# Fitting a nanobody around a loop tyrosine of Imm1

A tyrosine sits on a loop of Imm1, an immunity protein from Chitinophaga, right beside a phenylalanine. This aromatic pair, the strands nearby and a rim of charged residues made up the site for a 118-residue nanobody.

Target sequence: MSIRTRLFSQINNEILSLEQVLHTIRAIRPEDVRYFNDGCFATLHHKLFITCKEQDPENISFRYDDNSGEAWFGVTKPNTSILTDAGDEYHVPLFSFVSREKAMQIITEFFNNPAQKPPSILWEPAEQFEWPYSL

Starting nanobody: QVQLQESGGGLVQAGGSLRLSCAASGTIFRLYSMGWYRQAPGKERELVAGIRTRGTTYYADSVKSRFTISRDNAKNTVYLQMNSLKPEDTAVYYCAAKHRFDLEEIYWGQGTQVTVSS

Predicted structure:
Amino acid sequence: MSIRTRLFSQINNEILSLEQVLHTIRAIRPEDVRYFNDGCFATLHHKLFITCKEQDPENISFRYDDNSGEAWFGVTKPNTSILTDAGDEYHVPLFSFVSREKAMQIITEFFNNPAQKPPSILWEPAEQFEWPYSL
Amino acid sequence: QVQLQESGGGLVQAGGSLRLSCAASGTIFRLYSMGWYRQAPGKERELVAGIRTRGTTYYADSVKSRFTISRDNAKNTVYLQMNSLKPEDTAVYYCAAKHRFDLEEIYWGQGTQVTVSS
Repeated sequence: MSIRTRLFSQINNEILSLEQVLHTIRAIRPEDVRYFNDGCFATLHHKLFITCKEQDPENISFRYDDNSGEAWFGVTKPNTSILTDAGDEYHVPLFSFVSREKAMQIITEFFNNPAQKPPSILWEPAEQFEWPYSL
Repeated sequence: QVQLQESGGGLVQAGGSLRLSCAASGTIFRLYSMGWYRQAPGKERELVAGIRTRGTTYYADSVKSRFTISRDNAKNTVYLQMNSLKPEDTAVYYCAAKHRFDLEEIYWGQGTQVTVSS
């Protein structure tokens, strides 16, 4: 199973092992996410998107897109609808940021089974949130 | 498909100026964050300057106050005005584009060489 990876400005659409991806995540410095602060791990049918707060690789948010085109956001607090701007009007749930260590666990779970939303975090559908624009 | 073409590189003496341009095609330019990165031999590619879709700018500390990024959405072009150039600015300069909402891709140009002689 091949997982195509784009990660910040460091990795651009390469097929990488889980270990190569985790090495990059462990090594990320604030300057590495100063500008292009997002990424994508993709199979043909399932995608996991990663977004850091600008200059803050310790605060990481995830989106999961399933094979039907539905989008889901990882949350740390259920039943909320409030969003925050993670950069350039790309919004994520206010209560969605996890530590780098937790993010590496979520990425590992995706690499092990991309067809399943990573089970170590709660996932809520995009339509639950108060989007300032059309999805 | 976004295609990016840099121009404006060349050889310049220290203290001089250059203006880089990057023309974008194949997309709706106003939806893209644009940036300039550079890479010197043996070094990692680094951010030089960025400009978001709504005009917010970002600069590396090493070029702040000397370089100015701007964009012209009518011409689908981003610019980098480089003043007070130093030999340390010698590198290949790459234009980059990332869509505001579609996070799968960063598009990169082929690069343009800037060489600053002492």

The structures and binding effects described here, however plausible, were all computed rather than measured. Residues are numbered sequentially along each chain, not by an antibody scheme. Each mutant was made from the working design, the best binder up to that point.

## Around the target's Tyr35 and Phe36

The first mutant was G35V/Y58P. Binder Gly35, in CDR1, only grazed target Tyr35, while Tyr58 in CDR2 lay against that ring and target Glu54, hydrogen bonding to the latter. The pair was predicted to leave the hold on the target far looser. Val35 reached target Tyr35 and Phe36, and Pro58 made a backbone hydrogen bond to Tyr35, but the Glu54 contact vanished, as did bonds from binder Met34 and Arg52 to Tyr35. The new side chains may have unseated the loop.

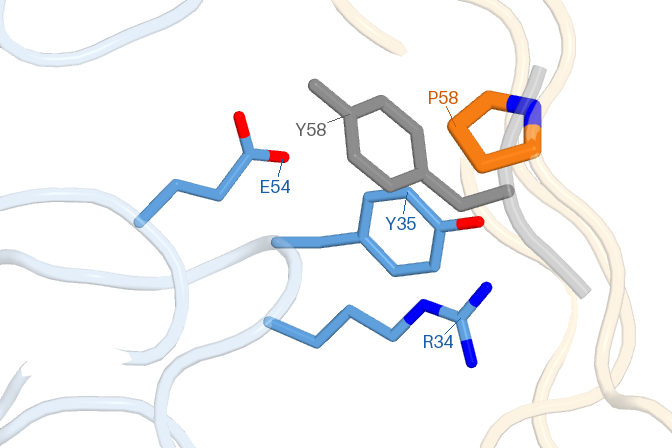
Y58P near target Arg34, Tyr35 and Glu54, with the old side chain gray, the new one orange and target residues blue. In every panel, a dashed line is a polar contact in that particular model; the text counts only contacts that most of the models share.

In R52K/E104S, binder Arg52 had touched target Tyr35 and Asp88, bonded to the Tyr35 backbone and formed a salt bridge with Glu54. Glu104, in CDR3, had contacted target Cys40 and Phe49, paired with Lys47 and made a backbone bond to Arg6. The mutant was predicted to perform about on par with the working design, and was not kept. Lys52 preserved the salt bridge and packing, while Ser104 made only a hydrogen bond to Lys47, hinting that a charge was optional at 104.

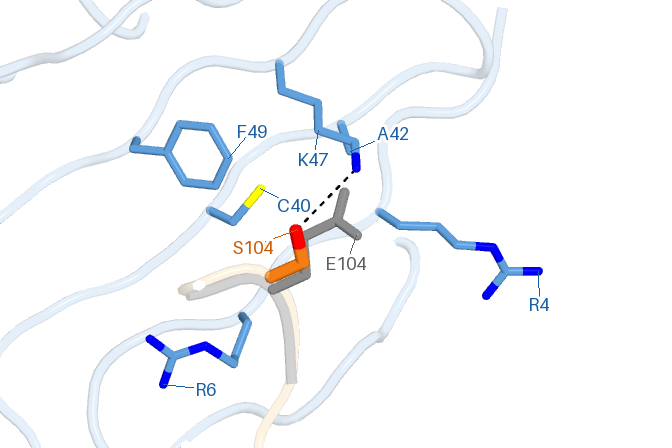
E104S among target Arg6, Cys40, Lys47 and Phe49.

A96E/L103V altered two CDR3 residues: Ala96, which rested on target Phe36, and Leu103, which lay across target Asp38, Phe49 and Tyr90 with its backbone bonded to Arg6. Binding was expected to drop sharply. No reliable complex emerged. A carboxylate against an aromatic ring could have been costly, as could valine's shorter reach.

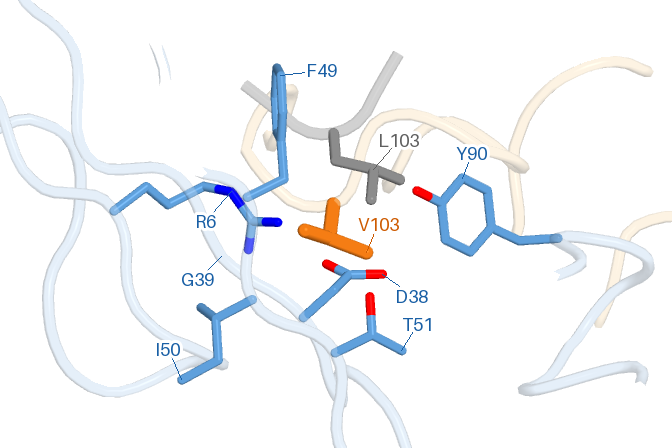
L103V overlaid on the earlier pose, near target Asp38, Phe49 and Tyr90.

R52A/A96F revisited binder Arg52, with its links to target Tyr35, Glu54 and Asp88, and Ala96, beside target Phe36. The mutant showed a large loss of predicted affinity, and its placement was uncertain. Alanine probably could not span arginine's contacts, and phenylalanine may not have fitted at 96.

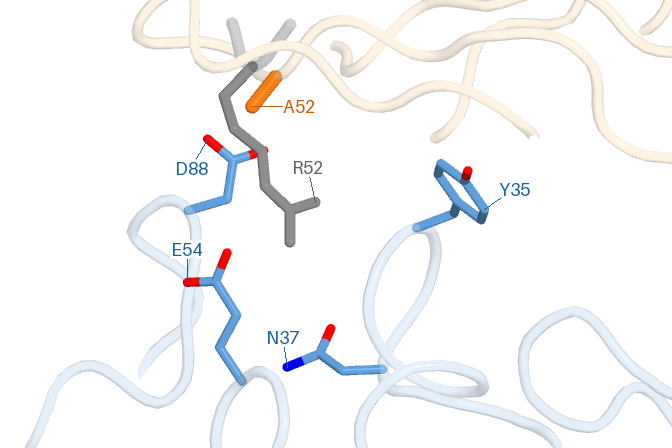
R52A beside target Tyr35, Glu54 and Asp88.

Next came K98W/I106S. Binder Lys98 touched target Phe36 and formed a salt bridge with Asp38; Ile106 nestled against target Arg6 and Phe36, its backbone bonded to Asn12. The predicted grip became much weaker, with no dependable binding position. Giving up a charge pair and a hydrophobic contact together plausibly left Phe36 poorly enclosed.

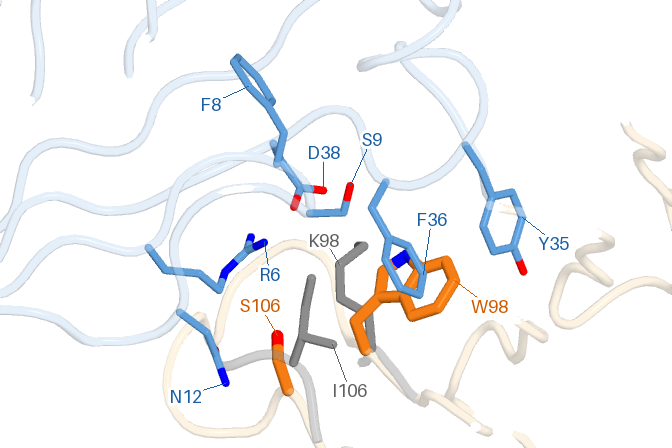
K98W/I106S overlaid on the earlier pose, around target Arg6, Phe36 and Asp38.

S33A/R52G changed binder Ser33, which hydrogen bonded to target Asp88, and Arg52, which touched that same aspartate along with Tyr35 and Glu54. This mutant performed far worse than the working design in the prediction. It had no convincing docked structure, perhaps because both changes withdrew support from Asp88.

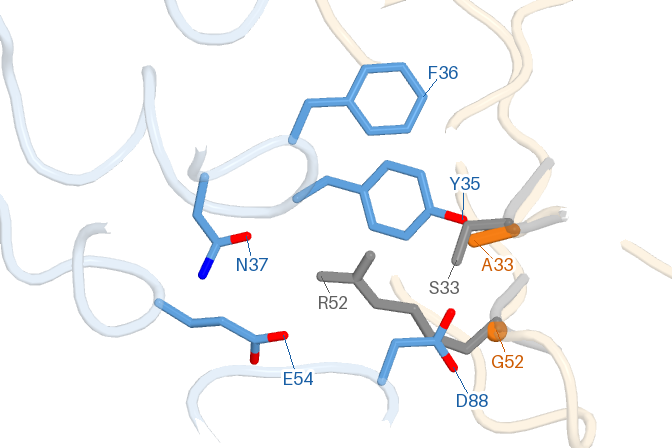
S33A/R52G overlaid on the earlier pose, near target Tyr35, Glu54 and Asp88.

## CDR3 and the target's strands

In F101I/L103F, binder Phe101 had leaned on target Tyr133, and Leu103 had covered target Asp38, Phe49 and Tyr90. Binding was expected to increase, and this became the working design. Ile101 touched target Tyr133 and Leu135 and made a backbone bond to Arg63, which also gained a salt bridge from binder Asp102. Phe103 added target Gly39 to leucine's contacts, suggesting that a flat ring suited this surface. Together these apparently outweighed two lost links, binder Tyr59 to target Arg34 and binder Arg100 to target Glu89, though neither change was tested alone.

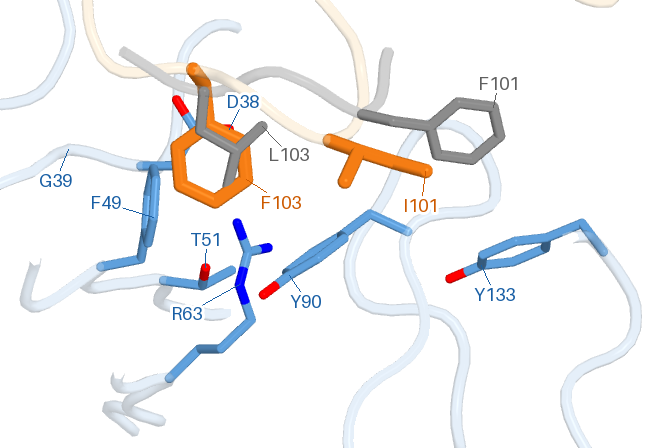
F101I/L103F among target Gly39, Phe49, Arg63, Tyr90 and Tyr133.

R100Q/I106Q put glutamine in place of binder Arg100, now resting on target Asp88, and Ile106, against target Arg6 and Phe36. Predicted affinity fell steeply, and the complex could not be modelled with confidence. Likely costs were the missing positive charge near an acidic loop and a polar amide beside Phe36.

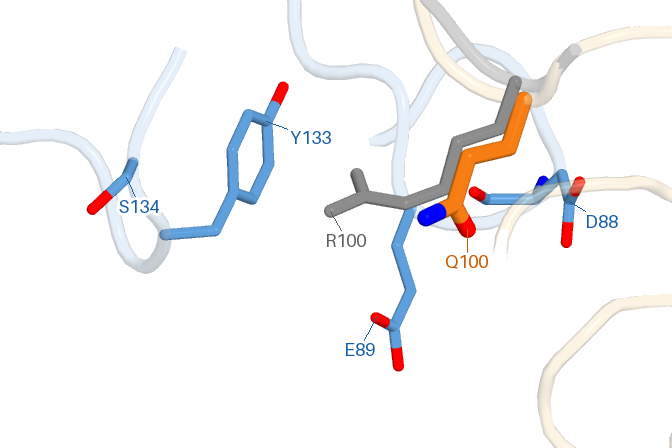
R100Q overlaid on the earlier pose, near target Asp88 and Glu89.

## The CDR2 face and its CDR3 neighbors

G50I/R52K paired a change at binder Gly50, which just brushed target Tyr35, with one at Arg52, which packed against it and bonded to its backbone. The modelled hold was looser. Ile50 contacted target Tyr35 and Phe36, and Lys52 kept Glu54 and Asp88, but binder residues 34, 51 and 52 all lost their hydrogen bonds to Tyr35. Since lysine had been tolerated earlier, crowding by isoleucine seemed the likelier cause.

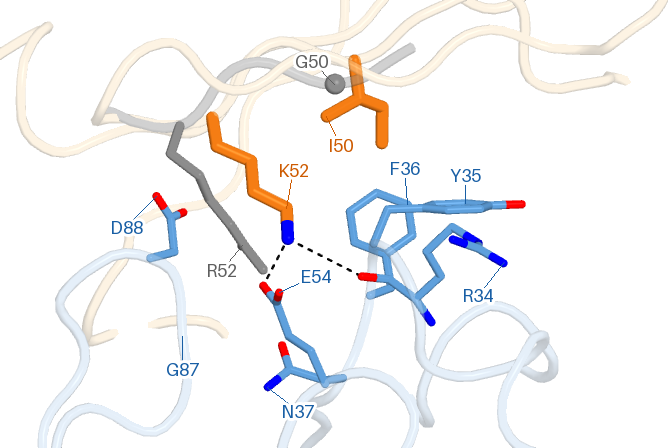
G50I/R52K around target Tyr35, Phe36, Glu54 and Asp88.

F103D/I106L replaced binder Phe103, spread over target Asp38, Gly39, Phe49 and Tyr90, and Ile106, next to target Arg6 and Phe36. The mutant was predicted to fare far worse than the working design, with no trustworthy pose. Aspartate was the more obvious suspect, trading a ring for a negative charge near target Asp38.

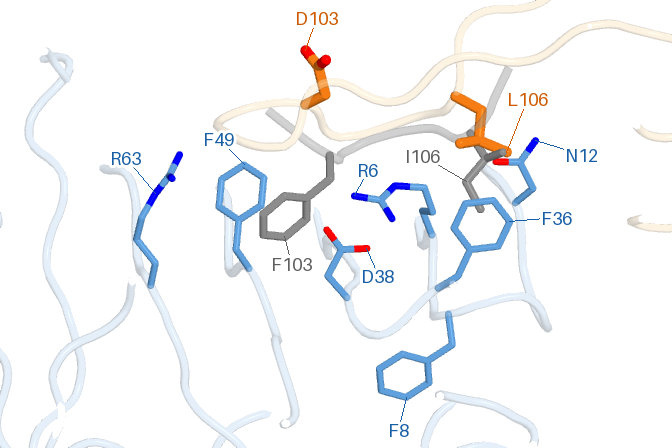
F103D/I106L near target Arg6, Phe36, Asp38 and Phe49.

G50D changed only binder Gly50, at the edge of target Tyr35. Binding was expected to decrease greatly, and the nanobody found no clear placement. The glycine's value probably lay in the room it left, which an aspartate would fill with a poorly solvated charge.

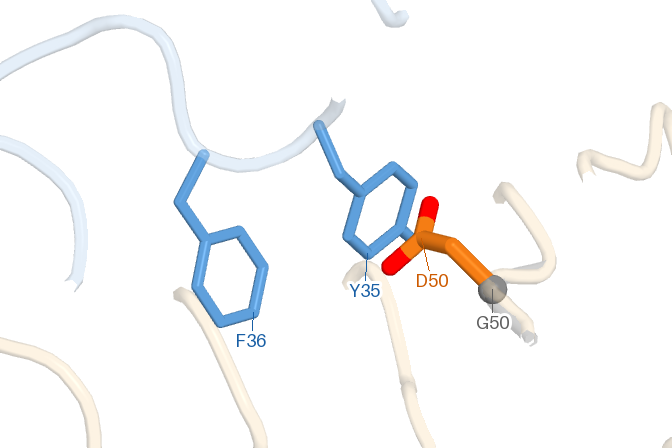
G50D overlaid on the earlier pose, beside target Tyr35 and Phe36.

Y58R/I101R introduced two arginines. Binder Tyr58 had contacted target Tyr35 and Glu54, and Ile101 had touched target Tyr133 and Leu135 while bonding to Arg63. The mutant showed a loss of predicted affinity. Arg58 stayed on Tyr35 and paired with Glu54; Arg101 kept the Arg63 bond and reached the backbone of target Ser134. However, the packing at 101 disappeared, as did binder Asp102's salt bridge to Arg63 and Arg100's contact with target Asp88. The new polar links apparently did not compensate.

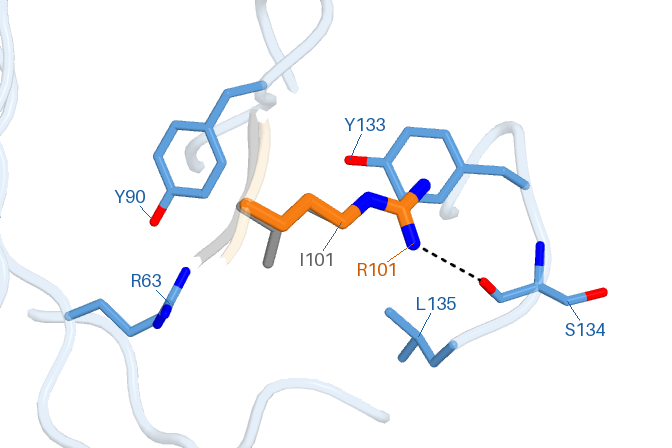
I101R near target Arg63, Tyr133, Ser134 and Leu135.

In G35Y/E104Q, binder Gly35 had scarcely met target Tyr35, while Glu104 had touched target Cys40 and paired with Lys47. The changes left the predicted hold much looser and the binding geometry unresolved. With the uncharged serine already tolerated at 104, a bulky ring in the glycine's place was the more plausible problem.

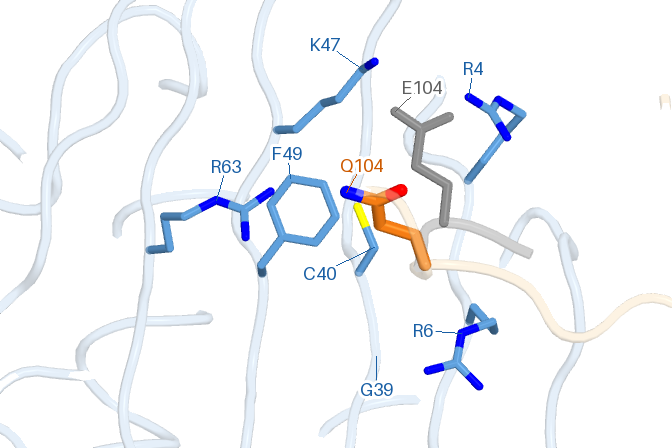
E104Q overlaid on the earlier pose, near target Cys40, Lys47 and Phe49.

F103W/I106Y enlarged binder Phe103, on the target's Phe49 and Tyr90 patch, and Ile106, against target Arg6 and Phe36. Predicted performance was far below that of the working design. No credible complex formed, and either ring may have been too big for its space.

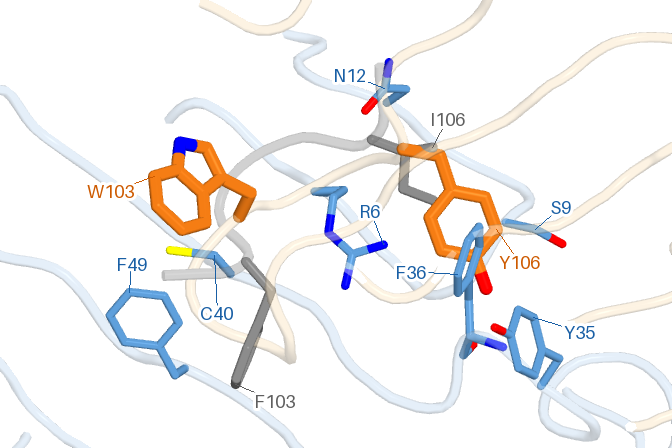
F103W/I106Y overlaid on the earlier pose, near target Arg6, Phe36 and Phe49.

## From the Asp88 loop to Arg6 and Lys47

R52Y/I106L exchanged binder Arg52, which bridged target Tyr35, Glu54 and Asp88, and Ile106, which sat against target Arg6 and Phe36. Binding was expected to rise, and both changes were carried forward. Tyr52 packed against target Tyr35, Gly87 and Asp88, with a hydrogen bond to Glu54 replacing the salt bridge. Leu106 kept isoleucine's contacts and added target Ser9. Broader packing may explain the gain, though the two contributions could not be separated.

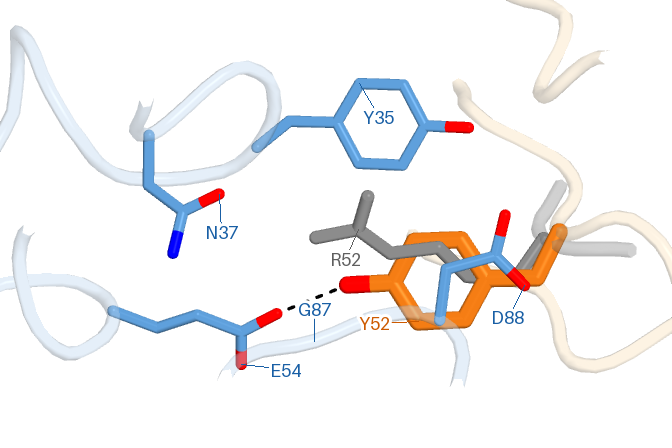
R52Y among target Tyr35, Glu54, Gly87 and Asp88.

G50T/R54K changed binder Gly50, barely in reach of target Tyr35, and Arg54, which formed a salt bridge with target Glu89. Compared with the working design, predicted affinity was far lower. Thr50 pressed on Tyr35, and Lys54 still touched Glu89 but lost the salt bridge. Hydrogen bonds from binder Ser33 to target Asp88 and binder Ile51 to Tyr35 also went, as if filling position 50 had again shifted the fit.

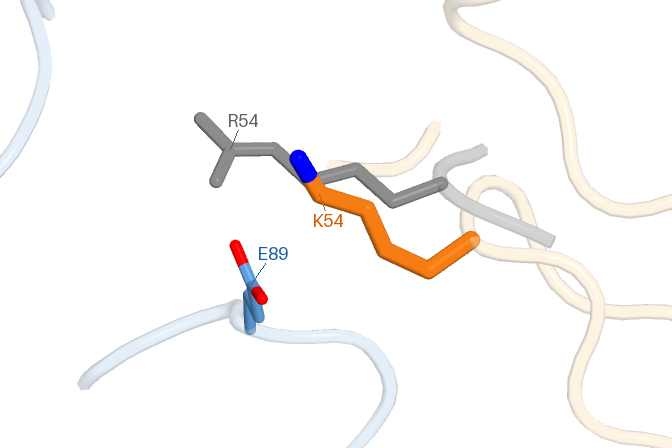
R54K beside target Glu89.

L106T acted alone on binder Leu106, which contacted target Arg6, Ser9 and Phe36 and bonded through its backbone to Asn12. It was predicted to loosen the hold drastically, leaving no reliable pose. Threonine, smaller and more polar, presumably could not supply the hydrophobic packing of leucine or isoleucine.

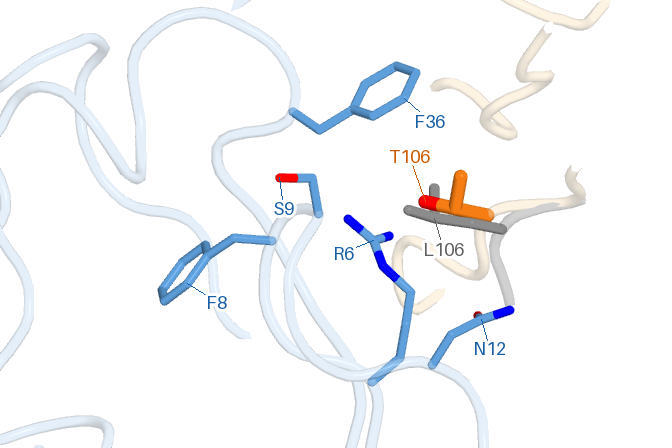
L106T overlaid on the earlier pose, near target Arg6, Ser9, Asn12 and Phe36.

E104T replaced binder Glu104, which touched target Cys40 and Phe49 and formed a salt bridge with Lys47. The mutant was predicted to outperform the working design and was kept. Thr104 stayed against Cys40 and hydrogen bonded to Lys47, while binder Tyr52 lost its bond to target Glu54. These contacts did not readily explain the gain, although binder Asp102 paired with Lys47 in the resulting model and may have taken over the glutamate's role.

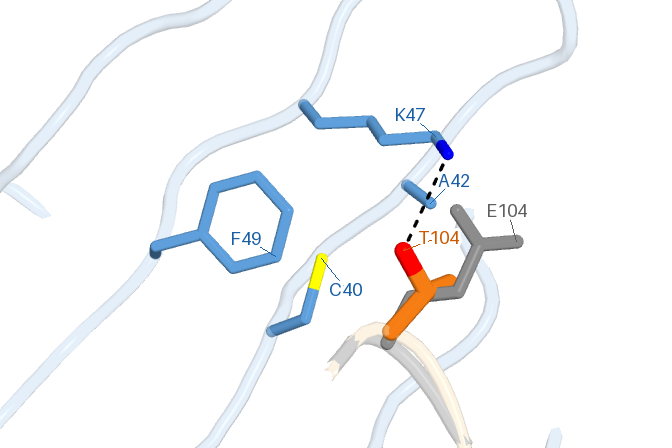
E104T near target Cys40, Ala42, Lys47 and Phe49.

## What Imm1 asks of a binder

The best design overall carried R52Y/F101I/L103F/E104T/I106L. It was predicted to bind far better than the starting nanobody, with a confidently modelled interface.

Final sequence: QVQLQESGGGLVQAGGSLRLSCAASGTIFRLYSMGWYRQAPGKERELVAGIYTRGTTYYADSVKSRFTISRDNAKNTVYLQMNSLKPEDTAVYYCAAKHRIDFTELYWGQGTQVTVSS

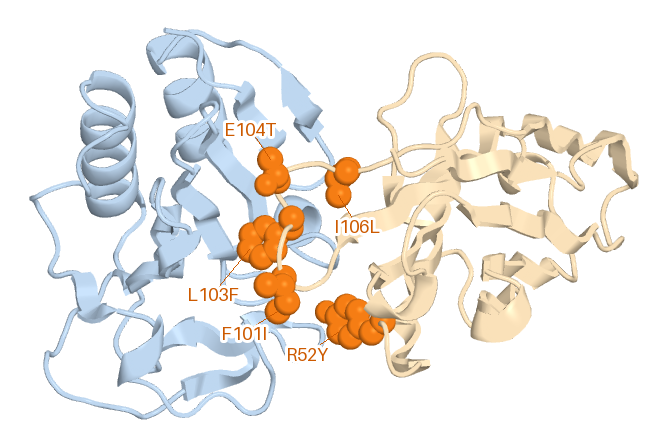
The final complex, with the target pale blue, the binder pale orange and side chains that differ from the start as orange spheres.

The predictions favored leaving room for target Tyr35 and Phe36. That meant glycine at binder positions 35 and 50 and alanine at 96, with the backbone of residues 34 and 51 bonding to Tyr35. Every mutant that enlarged one of those three small residues scored worse, though only G50D did so without a second change.

Around that space, the models favored tyrosines at binder 52 and 58, isoleucine at 101, phenylalanine at 103 over target Phe49 and Tyr90, and leucine at 106 against target Arg6 and Phe36. Threonine at 104 was preferred to glutamate beside target Lys47. The target's acidic residues kept their partners: binder Lys98 for Asp38, Ser33 and Thr53 for Asp88, and Arg54 for Glu89.

The predictions argued against stripping position 52 down to alanine or glycine, putting polar or oversized side chains at 103 and 106, and placing acids against the aromatic pair. Most of that evidence came from paired changes, so the clearest lessons were the isolated ones: glycine over aspartate at 50, threonine over glutamate at 104, and leucine over threonine at 106.